# Fitting a nanobody to a barstar family protein

The surface this nanobody covers is an acidic helix flanked by loops bearing aromatic and charged side chains. It belongs to the target, a barstar family protein from Bacteroidota. All structures and binding effects here are computed predictions, not measurements.

Target sequence: MNHKTYKIKGNKIHSISDFYQEINRLFMKNENWNLGESLDALDDLLYGGYGDLFGLDKITILWKNSEESKKSLGYETTKIYYESKISQPEKYNVKKIKIDLKELQENKGKTYFEIIIEIFKSHKNIELILQ

Starting nanobody: QVQLVESGGGLVQAGGSLKVSCAASGRTVIGFFMAWFRQAPGKEREFVSGIFPSGRTDYADSVKGRFTISRDNTKNTVSLQMDSLKPEDTAVYYCAAAESASFGDSLPSGYDYWGQGTQVTVSS

Modelled complex:
Amino acid sequence: MNHKTYKIKGNKIHSISDFYQEINRLFMKNENWNLGESLDALDDLLYGGYGDLFGLDKITILWKNSEESKKSLGYETTKIYYESKISQPEKYNVKKIKIDLKELQENKGKTYFEIIIEIFKSHKNIELILQ
Amino acid sequence: QVQLVESGGGLVQAGGSLKVSCAASGRTVIGFFMAWFRQAPGKEREFVSGIFPSGRTDYADSVKGRFTISRDNTKNTVSLQMDSLKPEDTAVYYCAAAESASFGDSLPSGYDYWGQGTQVTVSS
């Protein structure tokens, strides 16, 4: 059984882009291309079809300093993320994103950090530990 | 930038098979969600099939079991094998690529690059 442990340096994550730089550092270091900076790309990576996850049966992810990451990828970052997409109706389904933004503002939605956690937890071969 | 060029369209009898291909240039598309859309006269452009960087695939209900999408990252190409073709499959088939939008999106607005299309005509 191929098992590997990875450490996310949470104190280095001050933005959504910083998060994906860390993901690329950990999982794409031997590829000649970079993972796109999106939640769907993250989810796709976790299926293990490429990158460092290829051929692994189980993965432990230690998210170090995760409280710093939680703050950095919290409400305000998530609000700006949705607002940025709303300003680009030629690329995004703005009607759906406005609903997501409204739910966030009413404290009924999830922050970007919480969405990432859900993505990790949706992959049963991944054990996520927040530290 | 990415340029997408479709090929392989043509005329085929109902029940027949046809393979359309999409060649990408300018950049590798290995990390992109690649998709086929089609548009019949007087209809909206509709999602047909897509393939993730991981190799996972999606299909519209109307083509499941008959169409197979594949990608060849060494040739920077995506292909759609179409079997058991019906007159209803007659359309212009477009290759599309998503770099920064949601993967698996069935809406055309989610895609960054488009080809010019290739005509597939299925005669009864």
């Amino acid at each position: 059984m191929n098992h590997k442990t990875y450490k996310i340096k949470g104190n280095k994550i001050h933005s959504i882009s910083d998060f994906y730089q860390e993901i690329n550092r950990l999982f794409m270091k031997n590829e000649n291309w970079n993972l796109g900076e999106s939640l769907d790309a993250l989810d796709d990576l976790l299926y293990g079809g490429y990158g460092d996850l290829f051929g692994l049966d189980k993965i432990t992810i230690l998210w170090k300093n995760s409280e710093e990451s939680k703050k950095s990828l919290g409400y305000e970052t998530t609000k700006i993320y949705y607002e940025s997409k709303i300003s680009q109706p030629e690329k995004y389904n703005v009607k759906k994103i406005k609903i997501d933004l409204k739910e966030l503002q009413e404290n009924k939605g999830k922050t970007y950090f919480e969405i990432i956690i859900e993505i990790f937890k949706s992959h049963k071969n991944i054990e996520l530990i927040l530290q | 930038q990415v340029q997408l060029v479709e090929s392989g369209g043509g005329l085929v009898q109902a029940g027949g098979s046809l393979k359309v291909s999409c060649a990408a240039s300018g950049r590798t598309v290995i990390g992109f969600f690649m998709a086929w859309f089609r548009q019949a006269p007087g209809k909206e452009r509709e999602f047909v099939s897509g393939i993730f960087p991981s190799g996972r695939t999606d299909y519209a209900d109307s083509v499941k079991g008959r169409f197979t999408i594949s990608r060849d990252n060494t040739k920077n190409t995506v292909s759609l094998q179409m079997d058991s073709l019906k007159p209803e499959d007659t359309a212009v088939y477009y290759c599309a690529a998503a770099e920064s939008a949601s993967f698996g999106d069935s809406l055309p607005s989610g895609y960054d690059y488009w080809g010019q299309g290739t005509q597939v005509t299925v005669s009864s």

Numbering is sequential along each chain, not by an antibody scheme. Mutations always belong to the binder, whose binding loops are CDR1, CDR2 and CDR3. Each design is built on and compared with the reference, the best design so far.

## The acidic helix and its neighbours

Binder Pro53 rests on target Tyr50, Ser54 hydrogen-bonds to target Asp44, Ser100 has no steady partner, and Phe103 covers target Asp40, Ala41 and Asp44. With P53K/S54V/S100I/F103Y, would the binder hold on more firmly?

Result: No, far less firmly, by prediction. No reliable pose emerges. Valine lacks serine's hydrogen-bonding hydroxyl, which may contribute.

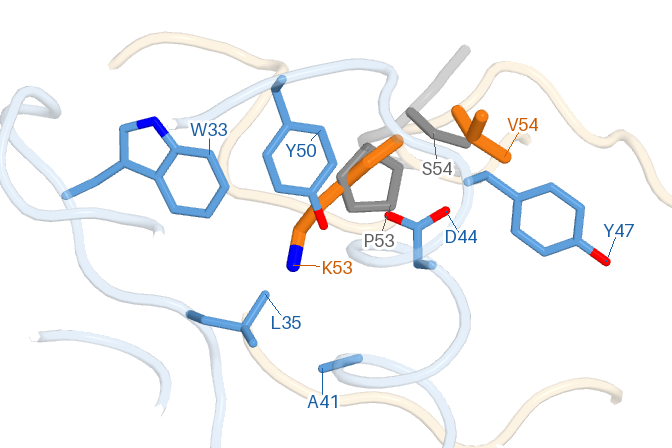
S54V and P53K near target Asp44 and Tyr50, with old side chains gray, new ones orange and target residues blue. Only one of the repeated predictions is pictured each time, with dashes for its possible hydrogen bonds; the description keeps to bonds found in a majority of the models.

Binder Ser54 bonds to target Asp44, while Leu107 grazes target Asn93 and Ser109 brushes target Glu90 and Lys91. Is S54H/L107K/S109Y worse at binding than the reference?

Result: Yes, it is predicted to be far worse. His54 still bonds to target Asp44, but the pose shifts and binder Arg56 loses its salt bridge there, a plausible cost.

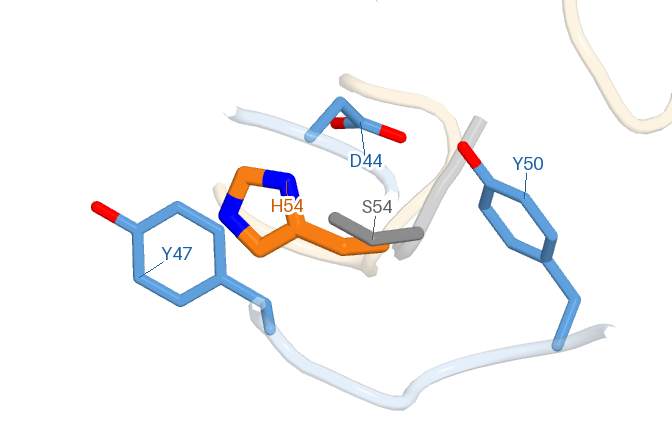
S54H beside target Asp44, Tyr47 and Tyr50.

Binder Phe52 lies against target Asp44, and Pro53 against target Tyr50. What verdict would you give F52R/P53V?

Result: Unfavourable; predicted binding drops sharply. Arg52 pairs with target Asp43 and Val53 reaches target Trp33, but binder Ile30 leaves that tryptophan and Phe103 loses its bond to target Asp40. The new salt bridge apparently cannot compensate.

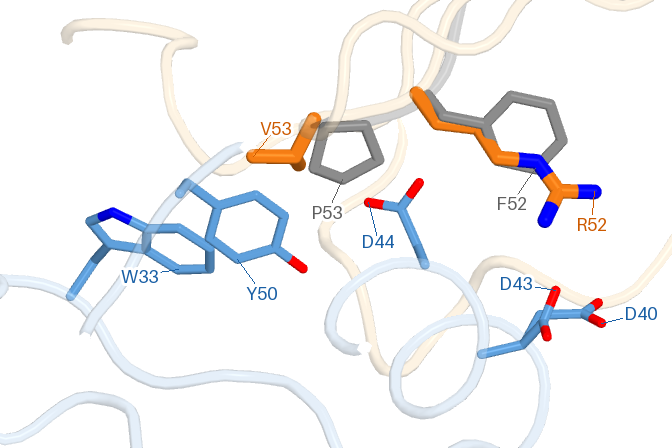
P53V and F52R with target Trp33, Asp43, Asp44 and Tyr50.

Binder Ile30 and, faintly, Gly31 touch target Trp33, while Ser54 and Phe103 bond to the target helix. Does I30V/G31Y/S54N/F103N sacrifice binding strength?

Result: Yes, much predicted strength is lost. The binder cannot be placed with confidence, so contacts cannot identify the cause.

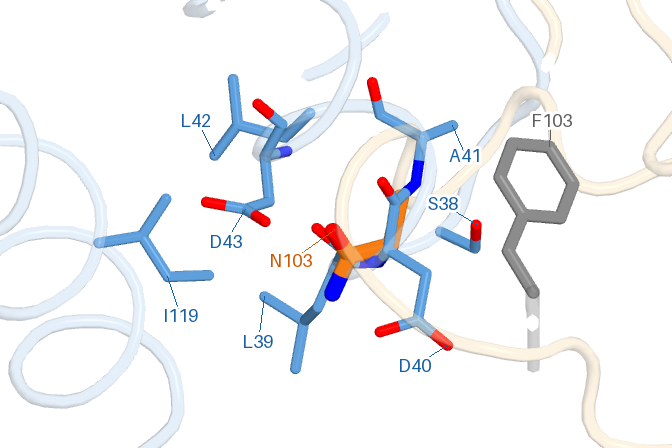
F103N, laid onto the reference pose, near target Asp40 and Ala41.

## CDR3 and the loop around target Lys91

Binder Phe103 covers the helix, Ser109 and Gly110 skim the target's Lys91 loop, and Thr28 has no steady contact. Does T28S/F103G/S109G/G110S weaken or strengthen the grip?

Result: It strengthens the predicted grip and becomes the reference. Gly109 bonds backbone to backbone with target Glu90, binder Ser110 and Leu107 settle against target Lys91, and binder Ala101 meets target Ala41. The new glycines may let CDR3 fit more closely, though no mutation is tested alone.

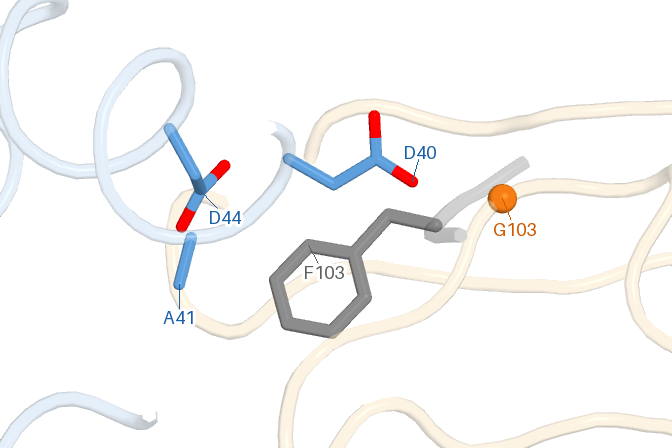
F103G beside target Asp40, Ala41 and Asp44.

Binder Leu107 now lies along target Glu90, Lys91 and Tyr92, Ser54 still bonds to target Asp44, and Ser106 lacks a steady partner. Would S54D/S106N/L107I be a gain or a loss?

Result: A large predicted loss, with no dependable pose. Asp54 would put a negative charge beside target Asp44, so repulsion is a reasonable suspect.

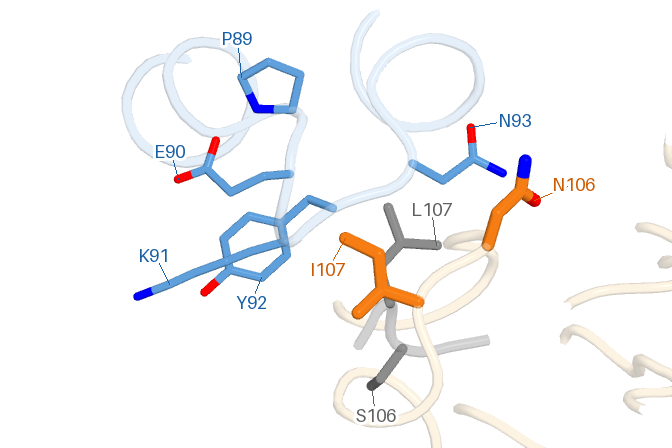
L107I and S106N near target Glu90, Lys91 and Tyr92.

Binder Gly103 bonds through its backbone to target Asp40, and Ser110 leans on target Lys91. Would G103F/S110D make the hold firmer?

Result: No, the modelled hold is weaker. Phe103 keeps the backbone bond, but Asp110 only grazes the target loop and binder Ala101 leaves target Ala41. Either mutation could be loosening CDR3.

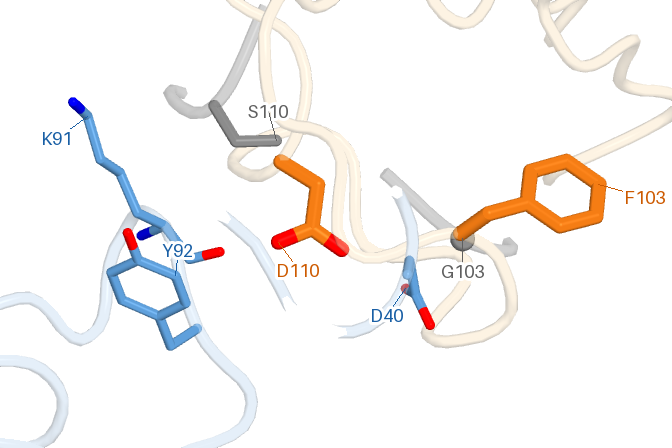
S110D and G103F with target Asp40, Lys91 and Tyr92.

## CDR2 and the target's aspartates

Binder Arg56 forms salt bridges with target Asp43 and Asp44, and binder Phe52 touches the latter. Does F52L/R56Q bind worse than the reference?

Result: Yes, computed binding is worse. Leu52 still meets target Asp44 and Gln56 rests on target Tyr47, but neutral glutamine cannot form salt bridges, the likeliest cost.

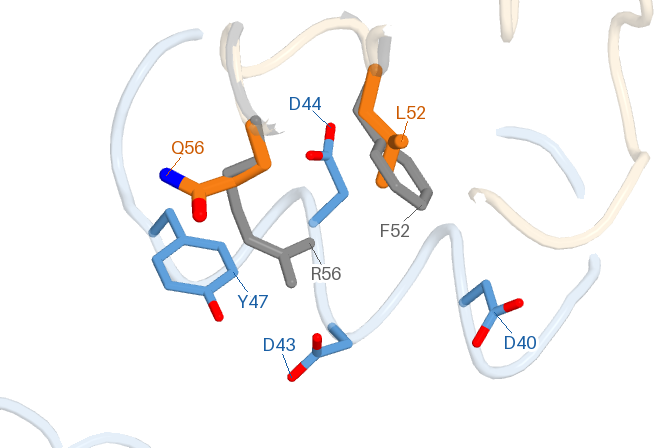
R56Q and F52L near target Asp43, Asp44 and Tyr47.

Binder Phe52 sits on target Asp44, while Ala98, at the base of CDR3, makes no steady contact. How would you judge F52Y/A98L?

Result: Favourable; predicted binding rises, and this becomes the reference. Tyr52 keeps the same partner and Leu98 finds none, but binder Leu107 and Ser110 gain hydrogen bonds to the backbone of target Lys91. The benefit may be indirect, through loop shape.

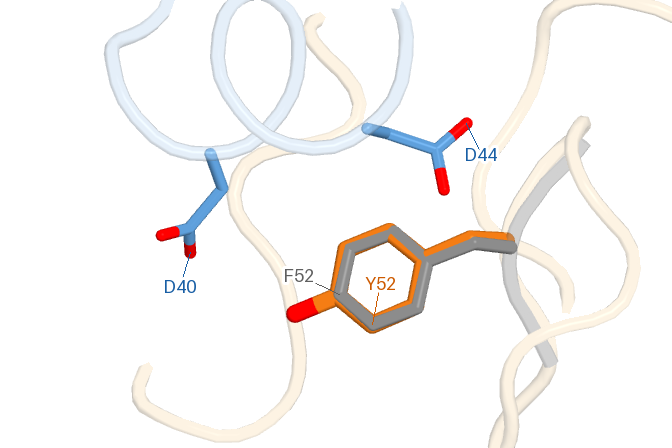
F52Y beside target Asp40 and Asp44.

Binder Pro53 touches target Tyr50, Arg56 pairs with target Asp43, Ser106 brushes target Lys91, and Gly109 bonds to target Glu90. Does P53I/R56G/S106Q/G109K give up binding strength?

Result: Yes, a great deal, in the prediction. The pose is uncertain, though removing arginine from beside the acidic helix probably contributes.

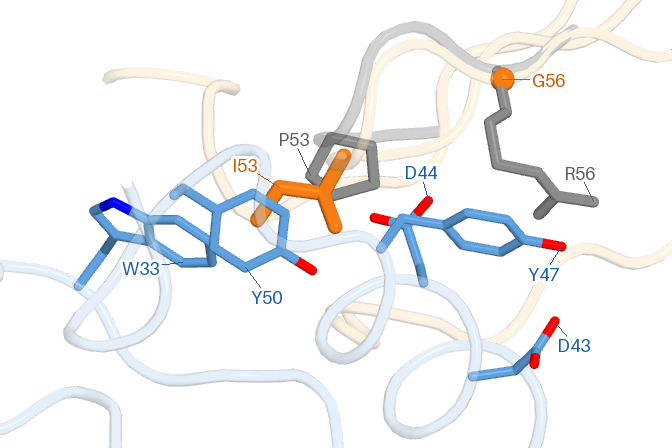
P53I and R56G, laid onto the reference pose, near target Asp43, Tyr47 and Tyr50.

Binder Tyr52 and Ser54 engage target Asp44, Ser100 bonds to target Ser38, and Gly103 skims target Asp40. Does Y52G/S54A/S100D/G103S tighten or loosen the grip?

Result: It greatly loosens the expected grip, leaving no convincing pose. Removing both a ring and a hydroxyl from around target Asp44 may be responsible.

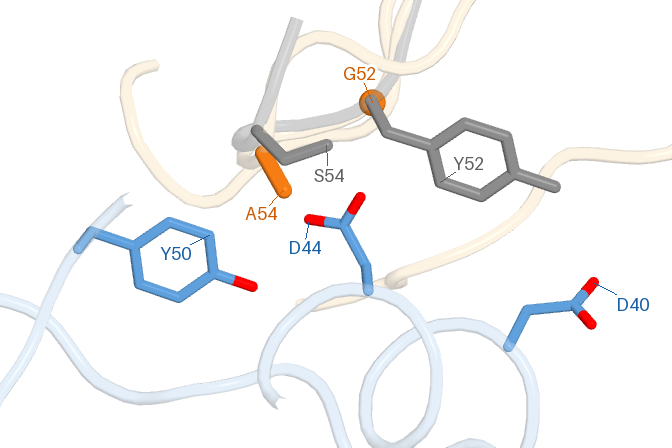
S54A and Y52G, laid onto the reference pose, with target Asp40, Asp44 and Tyr50.

Binder Pro53, Arg56 and Ala101 meet target Tyr50, Asp43 and Ala41, respectively. Would P53H/R56M/A101H be a gain or a loss?

Result: A large computed loss. Met56 lies against the aspartates without a salt bridge, His101 leaves target Ala41, and CDR3 loses hydrogen bonds to target Ser38 and Lys91. Added packing elsewhere seems a poor substitute.

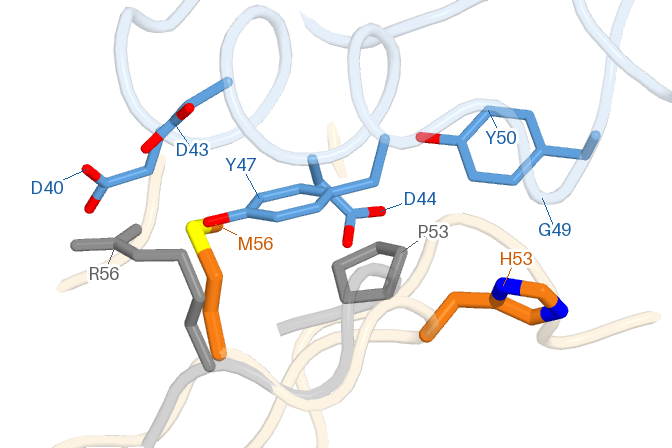
R56M and P53H near target Asp43, Asp44 and Tyr50, with the reference binder laid onto the new pose.

Binder Pro53 rests on target Tyr50, Gly103 grazes target Asp40, and Leu107 and Gly109 bond to the backbone of target Lys91 and Glu90. Would P53L/G103V/L107V/G109V hold the target more firmly?

Result: No, the predicted hold is far weaker. The pose shifts and both backbone bonds vanish. Branched valines may resist the shape CDR3 needs.

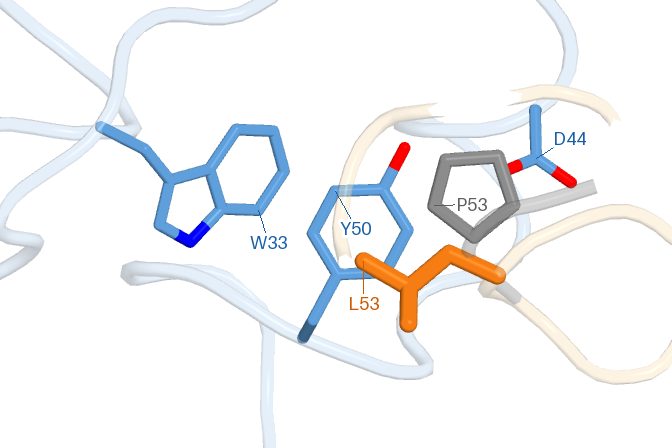
P53L with target Trp33, Asp44 and Tyr50.

## CDR3 between helix and loop

Binder Ser100 bonds through its backbone to target Ser38, Ala101 touches target Ala41, and Gly104 has no steady partner. Is S100G/A101L/G104D a poorer binder than the reference?

Result: No, it is predicted to be better and becomes the reference. Leu101 covers target Asp40 and Ala41 and joins binder Gly100 in bonding to target Ser38. Asp104 bonds backbone to backbone with target Lys91. Together these apparently outweigh the backbone bonds lost by binder Leu107 and Gly109.

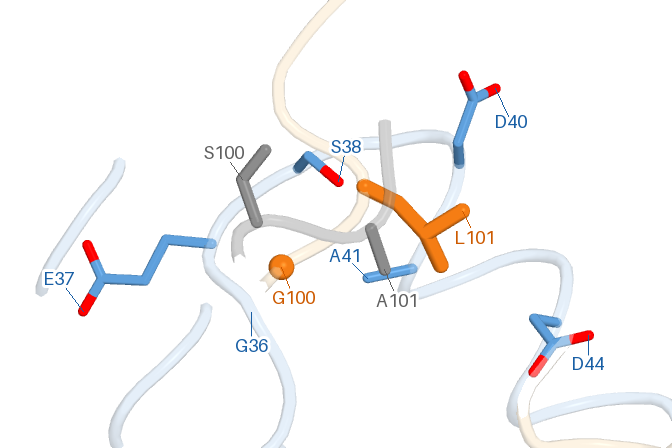
A101L and S100G near target Ser38, Asp40 and Ala41.

Binder Leu101 covers the helix, Gly103 makes only glancing contacts, and Ser110 bonds to target Lys91. What is your verdict on L101D/G103S/S110T?

Result: Unfavourable; modelled binding falls steeply. Asp101 gains a salt bridge with target Lys85 but sits near target Asp40, and binder Gly100 and Asp104 lose their backbone bonds. Like-charge repulsion probably unsettles the loop.

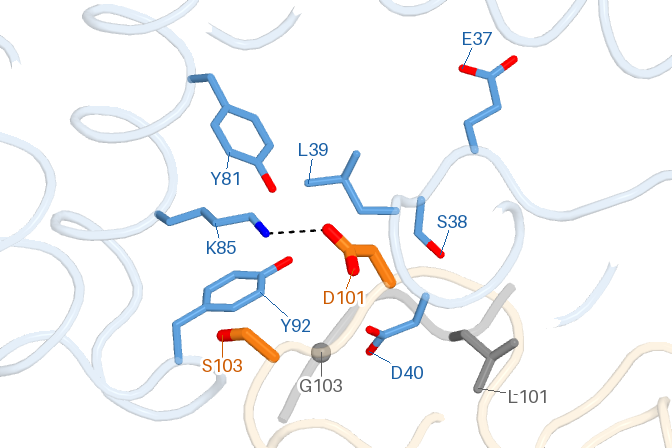
L101D and G103S with target Ser38, Asp40, Lys85 and Tyr92.

Binder Gly31 brushes target Trp33, Gly109 skims target Glu90, and Ser110 bonds to the backbone of target Lys91. Does G31W/G109R/S110E sacrifice strength?

Result: Yes, predicted strength falls greatly. Trp31 meets target Trp33 and Arg109 bonds to target Pro89 and Glu90, yet binder positions 104 and 110 lose their bonds to target Lys91, which may matter more.

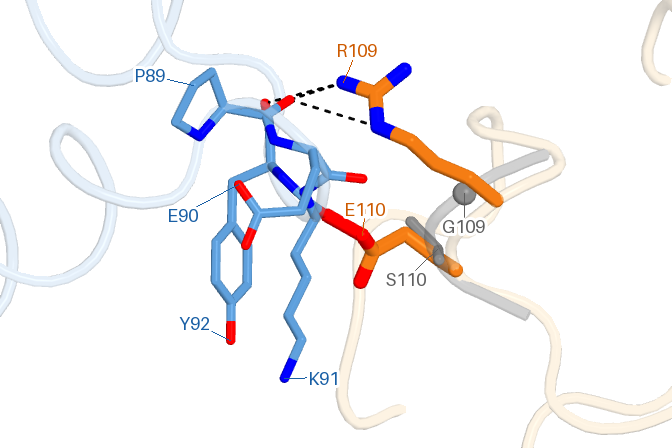
G109R and S110E beside target Pro89, Glu90 and Lys91.

Binder Ile30 touches target Trp33 and Ser102 bonds to target Lys91, while Leu98 and Asp105 lack steady partners. Does I30S/L98K/S102E/D105K weaken or strengthen the grip?

Result: Neither; the predicted grip is essentially unchanged, and the reference stays. Glu102 gains a salt bridge to target Lys85 and a hydrogen bond to target Tyr92, perhaps offsetting the binder's fainter contact at Ser30 and lost bond at Ser110.

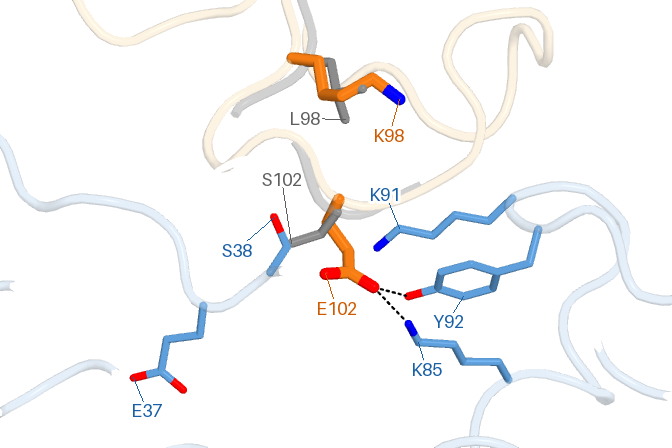
S102E and L98K with target Lys85, Lys91 and Tyr92.

Binder Arg56 pairs with target Asp43 and Asp44, while Leu107 and Ser110 hold the target's Lys91 loop. Would R56V/L107E/S110D be a gain or a loss?

Result: A large predicted loss, without a trustworthy pose. Removing the arginine and making a packing residue acidic plausibly disturbs both patches at once.

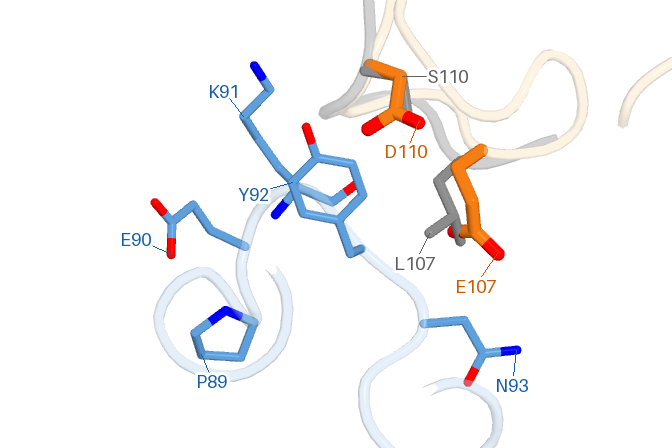
L107E and S110D near target Glu90, Lys91 and Tyr92.

## The whole interface

The best design overall combines T28S/F103G/S109G/G110S, F52Y/A98L and S100G/A101L/G104D. It is predicted to bind far better than the start, with a confidently modelled interface.

Final nanobody: QVQLVESGGGLVQAGGSLKVSCAASGRSVIGFFMAWFRQAPGKEREFVSGIYPSGRTDYADSVKGRFTISRDNTKNTVSLQMDSLKPEDTAVYYCAALEGLSGDDSLPGSYDYWGQGTQVTVSS

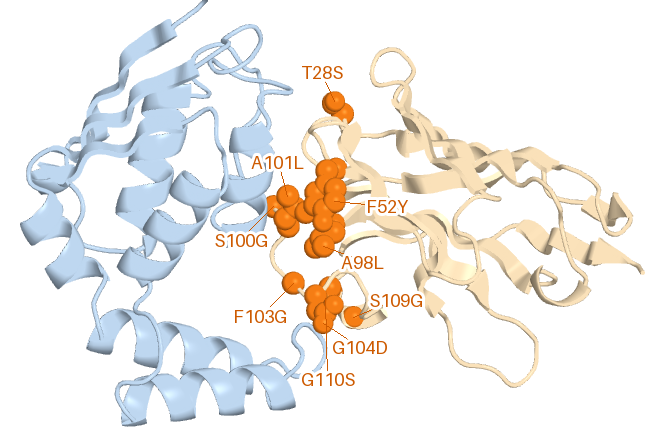
The final complex, with the target pale blue, the binder pale orange and side chains that differ from the start as orange spheres.

Because mutations come in groups, preferences at single positions are inferences. In CDR2, the predictions favour positive Arg56 against target Asp43 and Asp44, with aromatic Tyr52 and small, hydrogen-bonding Ser54 also on target Asp44, and compact Pro53 against target Tyr50.

In CDR3, they favour nonpolar Leu101 over target Asp40 and Ala41, Leu107 against target Lys91 and Tyr92, and glycines at 103 and 109. Backbone hydrogen bonds tie binder positions 100 and 101 to target Ser38, and 102 and 104 to target Lys91, whose backbone also bonds to the binder's small, polar Ser110.

The predictions disfavour designs that replace binder Pro53, Ser54, Arg56 or Leu107, put acidic side chains at 54, 101 or 110, or add bulk at the expense of CDR3's hydrogen bonds.